# Substitutions in a minibinder against a PadR N-terminal domain-containing protein

The starting design is a 72-residue minibinder that lays two helices against a bacterial target, the transcription regulator PadR N-terminal domain-containing protein. All structures and binding effects described here are predicted by computation, and none has been measured.

Target sequence: MKVENTQVQMRKGILEFCILEIIARGEVYASDMLEELTAARMIVVEGTLYPLLTRLKNAGLLDYTWKESTSGPPRKYYTLTPDGQEFLHQLRLTWEEVQDSIRIIRQKPHAPAAATPAPLTVAPPDAPSPPDALL

Starting binder sequence: GKSKAEKLKELYEEVSEIFDKLIRSAFKELREDPSPASKKRIRAVAKARLYFDLLYDETLSEIEEEEEEEED

The two are predicted to dock like this:
Amino acid sequence: MKVENTQVQMRKGILEFCILEIIARGEVYASDMLEELTAARMIVVEGTLYPLLTRLKNAGLLDYTWKESTSGPPRKYYTLTPDGQEFLHQLRLTWEEVQDSIRIIRQKPHAPAAATPAPLTVAPPDAPSPPDALL
Amino acid sequence: GKSKAEKLKELYEEVSEIFDKLIRSAFKELREDPSPASKKRIRAVAKARLYFDLLYDETLSEIEEEEEEEED
């Protein structure tokens, strides 16, 4: 029987990045992070998540407050610090740098200059117009 | 007897603690002396952190796949 054959290969290399992204959208509990990571196809257990949250707090990137709960003891409610927001911004730029070279080349409009028929005015992609400096 | 995967995980935690200190130090410098150099340091640390984590993930996956095949 192969009930547990979903060997979701955890992308641990981007886990910190994903956690910062989740927290950046607003204050969250750790249980909310686990749910969002699962929806993003990342299986993360509490034994992995809590040490990582502690490390991120010790690095000064996140903090927490205790919030009262209607159904149990108070829970930690995580937020990004200003340093955490800036660090996430730099992570996003790094990630985009890796992708942008390929995306710029792939999206470059050169079909009209490749000895093609009359200008094609159809706008098939949703990509934005080029900057005005070249218009 | 620790496995290769366990040894790598221990090294990862040691390096991660170094990154935590570098991150905290880089932001302290930025607050005390905001400059192009201190801003570039934040960028450099974030870039290094991301690439290290990606490398670790690939290396660990390769080791764990090897160990699972040997156990079969």

The binder's first helix runs from the target's Arg55 past Ala59 and Leu61 to Asp83, Glu86 and Phe87. Its second follows the target helix bearing Gln90, Thr94 and Val98, then reaches the target loop at Lys12 and Gly13. Each design alters the running best, initially this starting binder, and is compared with it.

## Leu50Gln

The binder's Leu50, in the second helix, rests against the target's Thr94. With glutamine here, the design is far inferior by the score. No reliable binding mode emerges, probably because a polar amide is costly to bury among the nearby hydrophobic side chains.

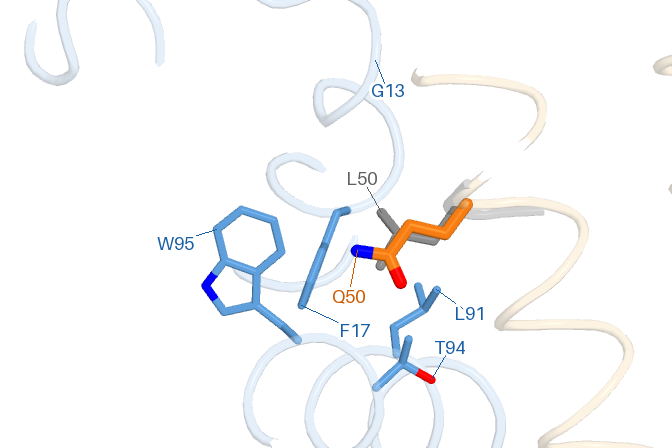
Leu50Gln, overlaid on the earlier pose, is shown near the target's Phe17, Thr94 and Trp95, with the old side chain gray, the new one orange and target residues blue. Here and below, any dashes link polar atoms that lie close in one sampled model; some don't hold up in repeat predictions, and the text doesn't count them.

## Arg24His

In the binder's first helix, Arg24 hydrogen-bonds to the backbone of the target's Asn58. The histidine design is inferior by the score. The new side chain only grazes the target's Asn58 and Ala59, so its ring may fit this helix end poorly.

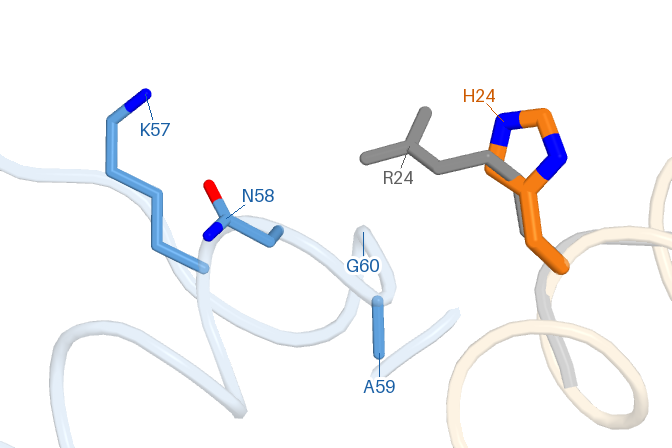
Arg24His is shown with the target's Asn58 and Ala59.

## Tyr12Met

Tyr12, early in the binder's first helix, lightly brushes the target's Glu16 and Arg55. The score places the methionine design below the running best. Methionine keeps no lasting contact, suggesting that tyrosine's ring or hydroxyl contributes even from the periphery.

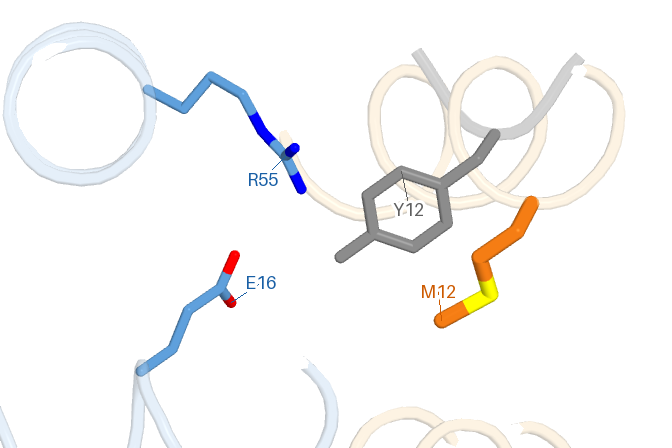
Tyr12Met is shown with the target's Glu16 and Arg55.

## Phe27Met/Arg43Val/Arg49Val

The binder's Phe27 lies against the target's Asp83, Glu86 and Phe87. On the second helix, Arg43 touches the target's Gln90, while Arg49 pairs with the target's Glu16, touches Phe87 and sits near the like-charged Arg55.

This design is far inferior by the score, and its placement on the target becomes uncertain. Removing an aromatic ring and a salt bridge together may be too costly, but no single substitution can be blamed.

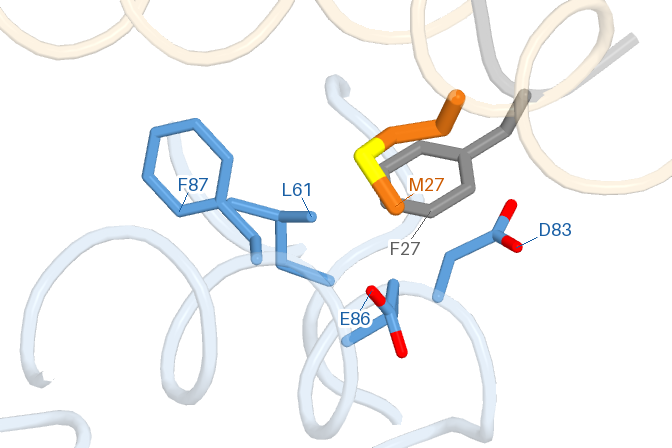
Phe27Met is shown with the target's Asp83, Glu86 and Phe87.

## Asp20Trp/Lys47Asp/Leu50Ala

The binder's Asp20 forms a salt bridge with the target's Arg55 and touches Ala59. Its Lys47 and Leu50 both meet the target's Thr94, and the lysine also pairs with the target's Glu97.

By the score, the combination is greatly inferior, with no dependable docking arrangement. Tryptophan's bulk, an acid facing the target's Glu97 and a gap left by leucine are all plausible causes that this design cannot separate.

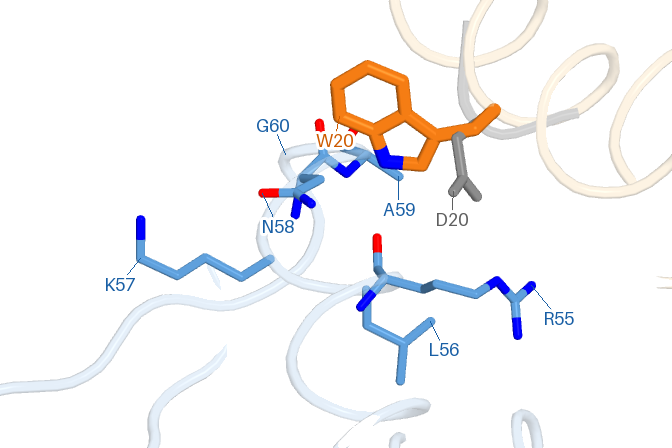
Asp20Trp, overlaid on the earlier pose, is shown near the target's Arg55 and Ala59.

## Leu54Phe

Leu54, in the binder's second helix, sits against the target's Gly13. Phenylalanine leaves the score essentially unchanged and is not adopted. Its ring also reaches the target's Ile14 and Trp95, but the binder's Arg49 leaves the target's Phe87, so the gain and loss may cancel.

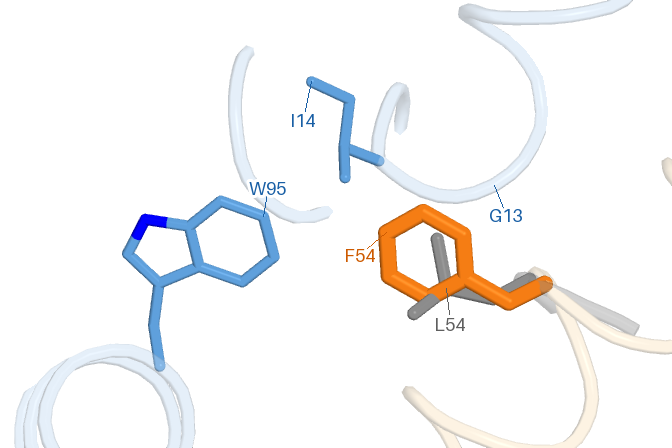
Leu54Phe is shown with the target's Gly13, Ile14 and Trp95.

## Ala46Thr

The binder's Ala46 nestles against the target's Phe87 and Gln90. Threonine gives an inferior design by the score, although it keeps these contacts and adds the target's Leu91. Its branched, polar side chain may crowd the site or suit the second helix less well.

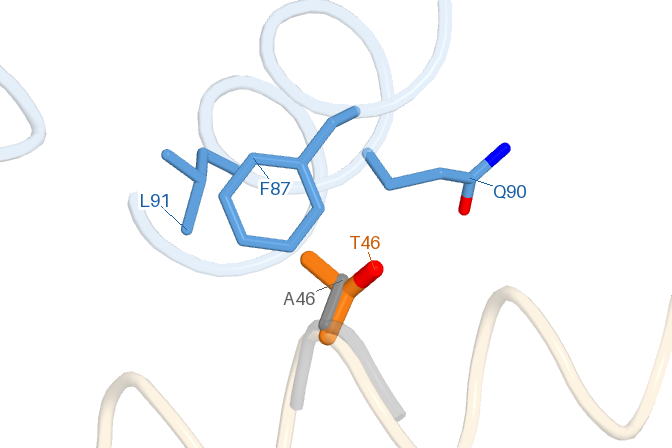
Ala46Thr is shown with the target's Phe87, Gln90 and Leu91.

## Ser61Ala

Ser61, farther along the binder's second helix, has only a glancing contact with the target's Gln9. The alanine design is superior by the score and becomes the running best. Alanine makes no persistent contact here, so the interface offers no explanation, though its stronger helix preference might.

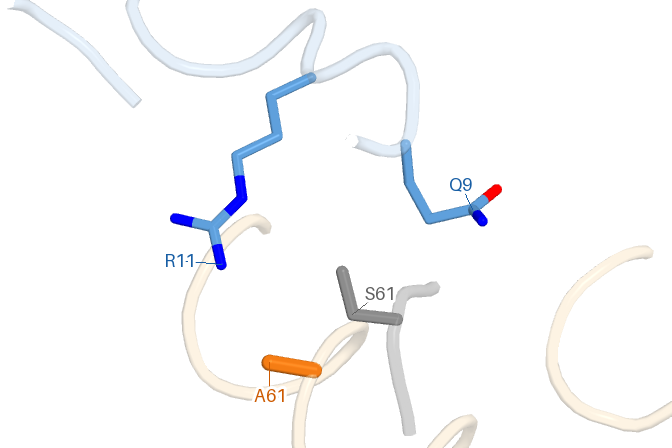
Ser61Ala is shown with the target's Gln9 and Arg11.

## Asp20Ala

In the running best, the binder's Asp20 pairs with the target's Arg55 and touches Ala59, but also lies near the target's acidic Glu16. Alanine proves superior by the score and is carried forward alongside Ser61Ala.

The methyl group fits against the target's Arg55 and Ala59. The binder's Ser16 and Glu17 now lean on that arginine, with Glu17 forming a salt bridge to it. The substitution probably relieves charge repulsion while a neighbor takes over the pairing.

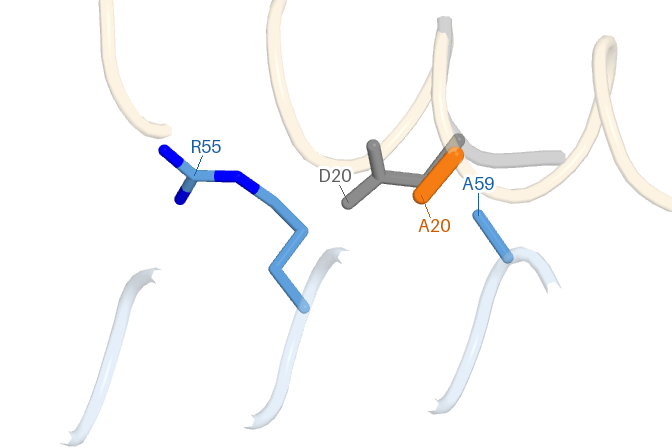
Asp20Ala is shown with the target's Arg55 and Ala59.

## Glu29Ala/Arg31Lys/Arg43Glu

The binder's Glu29 has no regular partner, and its Arg31 pairs with the target's Asp83. Its Arg43 touches the target's Gln90 and now pairs with Glu97. The triple substitution is equivalent by the score, so the running best stands.

Ala29 stays clear of the target, Lys31 preserves its salt bridge, and Glu43 retains only the contact with the target's Gln90. The salt bridge from position 43 seems dispensable, unless the other substitutions offset its loss.

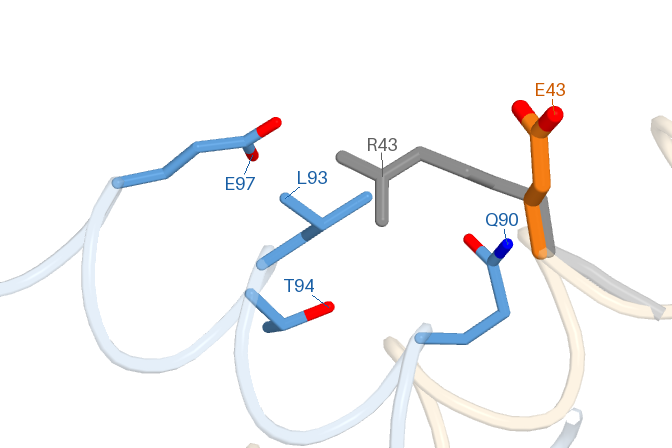
Arg43Glu is shown with the target's Gln90 and Glu97.

## Phe27Leu

Phe27, late in the binder's first helix, covers the target's Asp83, Glu86 and Phe87. With leucine, the design is inferior by a wide margin in the score.

Leucine no longer reaches the target's Phe87. Although the binder's Leu30 gains the target's Glu86, its Glu17 parts from the target's Arg55 and its Ile23 from the target's Ala59. The aromatic ring probably helps seat the whole helix.

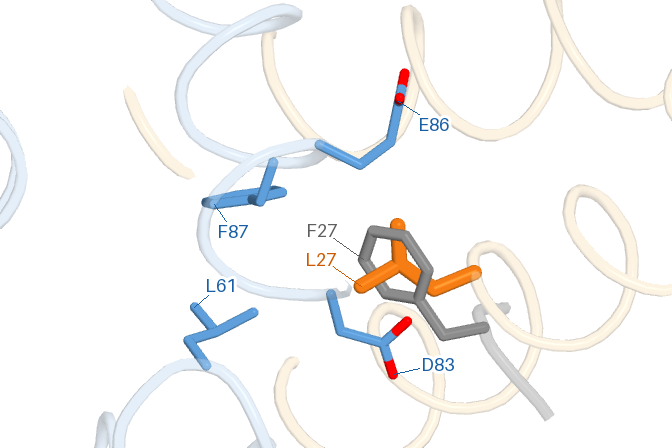
Phe27Leu is shown with the target's Asp83, Glu86 and Phe87.

## Glu17Asp/Glu64Tyr/Glu68Ala

The binder's Glu17 lies along the target's Arg55 and pairs with it. In the second helix, Glu64 skims the target's Gln9, and Glu68 has no lasting contact. By the score this design is superior, and all three substitutions enter the running best.

Asp17 keeps the salt bridge, Tyr64 still only skims the target, and Ala68 remains free. These contacts do not explain the gain. Less repulsion within the binder's acidic tail might, but no substitution can be credited alone.

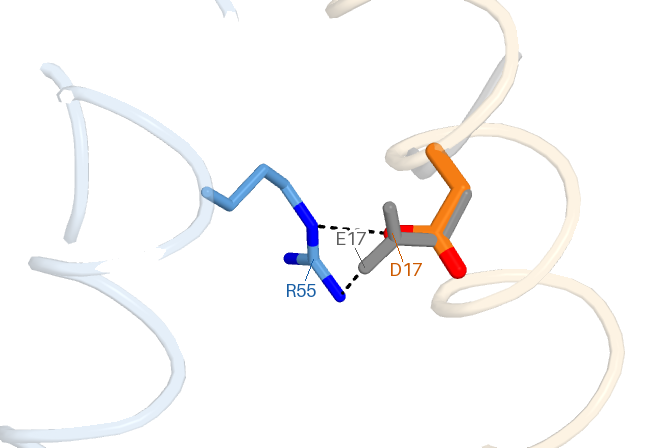
Glu17Asp is shown with the target's Arg55.

## Arg24Pro

The binder's Arg24 hydrogen-bonds to the backbone of the target's Asn58 and now also touches Ala59. Proline yields a comparable score and is not retained.

Proline keeps only the contact with the target's Ala59, which the binder's Ala20 and Ile23 both lose. The binder's Arg43 drops a hydrogen bond to the target's Gln90, while Tyr64 settles against the target's Gln9. The hydrogen bond from position 24 thus appears optional, and its loss is unlikely to explain the histidine result alone.

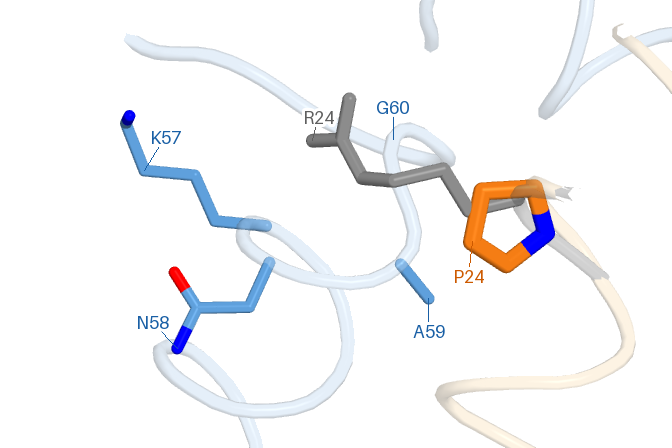
Arg24Pro is shown with the target's Asn58 and Ala59.

## Glu13His

Glu13, in the binder's first helix, forms a salt bridge with the target's Arg55. Histidine makes the design inferior by the score. It offers the arginine a hydrogen bond instead, and the binder's Asp57 loses touch with the target's Arg11. A largely neutral ring is probably a poorer partner for arginine than a carboxylate.

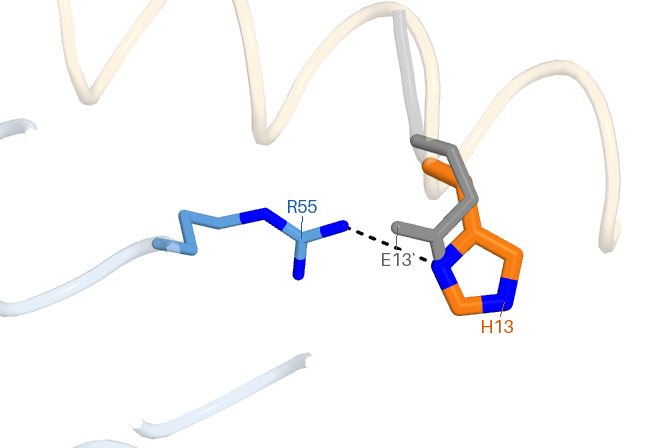
Glu13His is shown with the target's Arg55.

## Leu54Ala

In the running best, the binder's Leu54 leans on the target's Trp95. The score marks the alanine design as far inferior. Alanine holds no stable contact with the target. Since phenylalanine is tolerated, the position seems to need a large hydrophobic side chain.

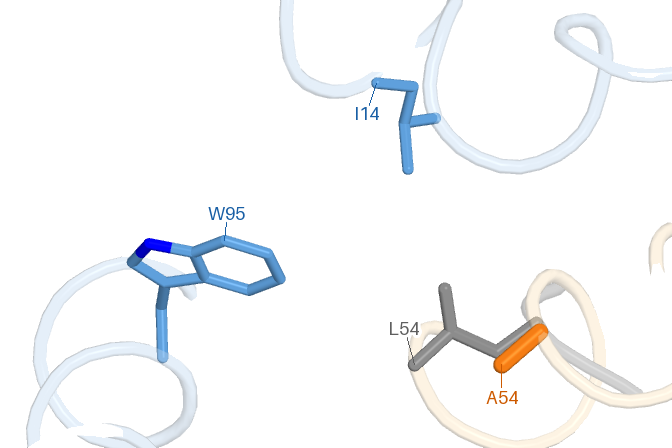
Leu54Ala is shown with the target's Ile14 and Trp95.

## Asp57Arg

The binder's Asp57 lies against the target's Met10, Arg11 and Gly13 and hydrogen-bonds to the backbone of the target's Lys12 and Gly13. Arginine is inferior by the score.

It keeps only the contact with the target's Met10. Elsewhere, the binder's Tyr64 gains the target's Gln9, and its Arg43 loses the hydrogen bond to the target's Gln90. A short carboxylate can accept hydrogen bonds from backbone amides, which arginine cannot, and this likely accounts for the decline.

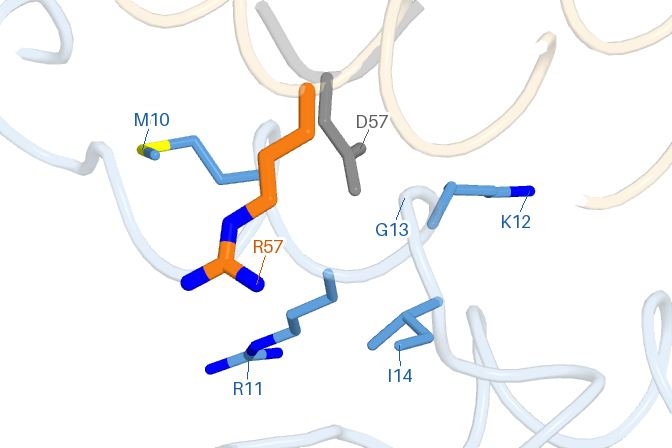
Asp57Arg is shown with the target's Met10, Arg11, Lys12 and Gly13.

## Ala61Met

The binder's Ala61 now touches the target's Met10. Methionine is neither superior nor inferior by the score, and alanine stays. The longer side chain meets the same partner and also favors helices, so its extra bulk apparently adds little.

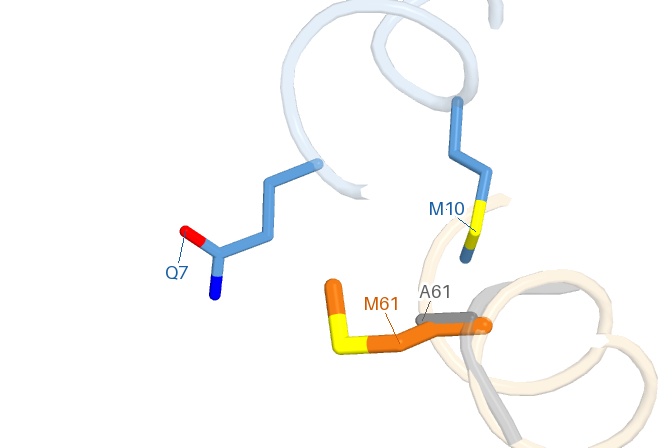
Ala61Met is shown with the target's Gln7 and Met10.

## Ser16Glu/Phe27Arg/Arg43Ser

The binder's Ser16 touches the target's Arg55, and its Phe27 covers the target's Asp83, Glu86 and Phe87. Its Arg43 hydrogen-bonds to the target's Gln90 and pairs with Glu97.

The resulting design is far inferior by the score and cannot be placed reliably on the target. Given the Phe27Leu result, losing the aromatic ring is a likely contributor, though the other substitutions may share the cost.

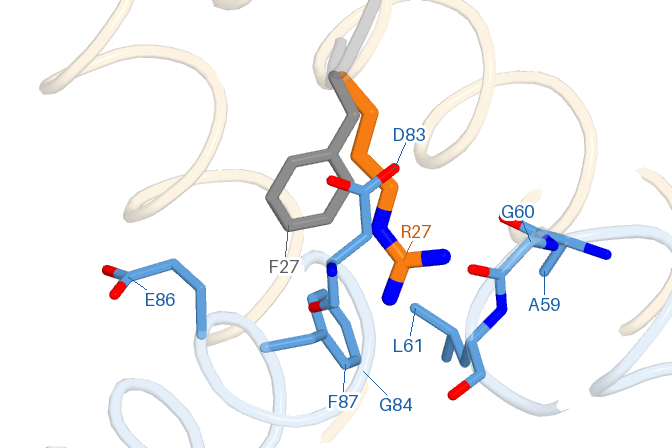
Phe27Arg, overlaid on the earlier pose, is shown near the target's Asp83, Glu86 and Phe87.

## Glu71Arg

Glu71, near the binder's C-terminus, has no consistent contact with the target. Reversing its charge makes no appreciable difference to the score, and glutamate is kept. Arginine also finds no partner, as expected outside the interface.

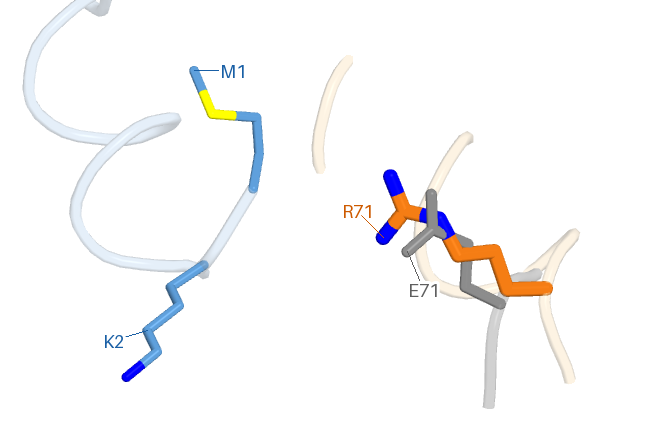
Glu71Arg is shown with the target's Met1 and Lys2.

## The final design and the target's preferences

The best design overall carries Glu17Asp/Asp20Ala/Ser61Ala/Glu64Tyr/Glu68Ala. It is far superior to the starting design by the score, and its interface is predicted with confidence.

Final binder sequence: GKSKAEKLKELYEEVSDIFAKLIRSAFKELREDPSPASKKRIRAVAKARLYFDLLYDETLAEIYEEEAEEED

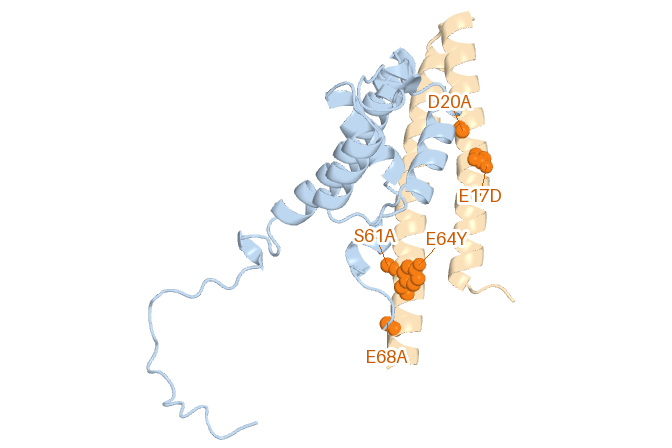
The final complex is shown with the target pale blue, the binder pale orange and the side chains that differ from the start as orange spheres.

The predictions favor a hydrophobic center built on three binder positions: an aromatic ring at 27 against the target's Phe87, leucine at 50 against the target's Phe17, Thr94 and Trp95, and leucine or phenylalanine at 54 beside the target's Trp95. Alanine suits binder positions 20 and 46, and alanine or methionine suits 61.

Around this center, they favor acids at binder positions 13 and 17 for the target's Arg55, tyrosine at 12, and aspartate at 57 for the backbone of the target's Lys12 and Gly13. The binder's basic residues at 31, 47 and 49 pair with the target's Asp83, Glu97 and Glu16, respectively, although none is tested alone.

In the binder, the predictions argue most strongly against shrinking 27 or 54 and against making 50 polar. They also disfavor methionine at 12, an acid at 20, histidine at 13 or 24, threonine at 46 and arginine at 57.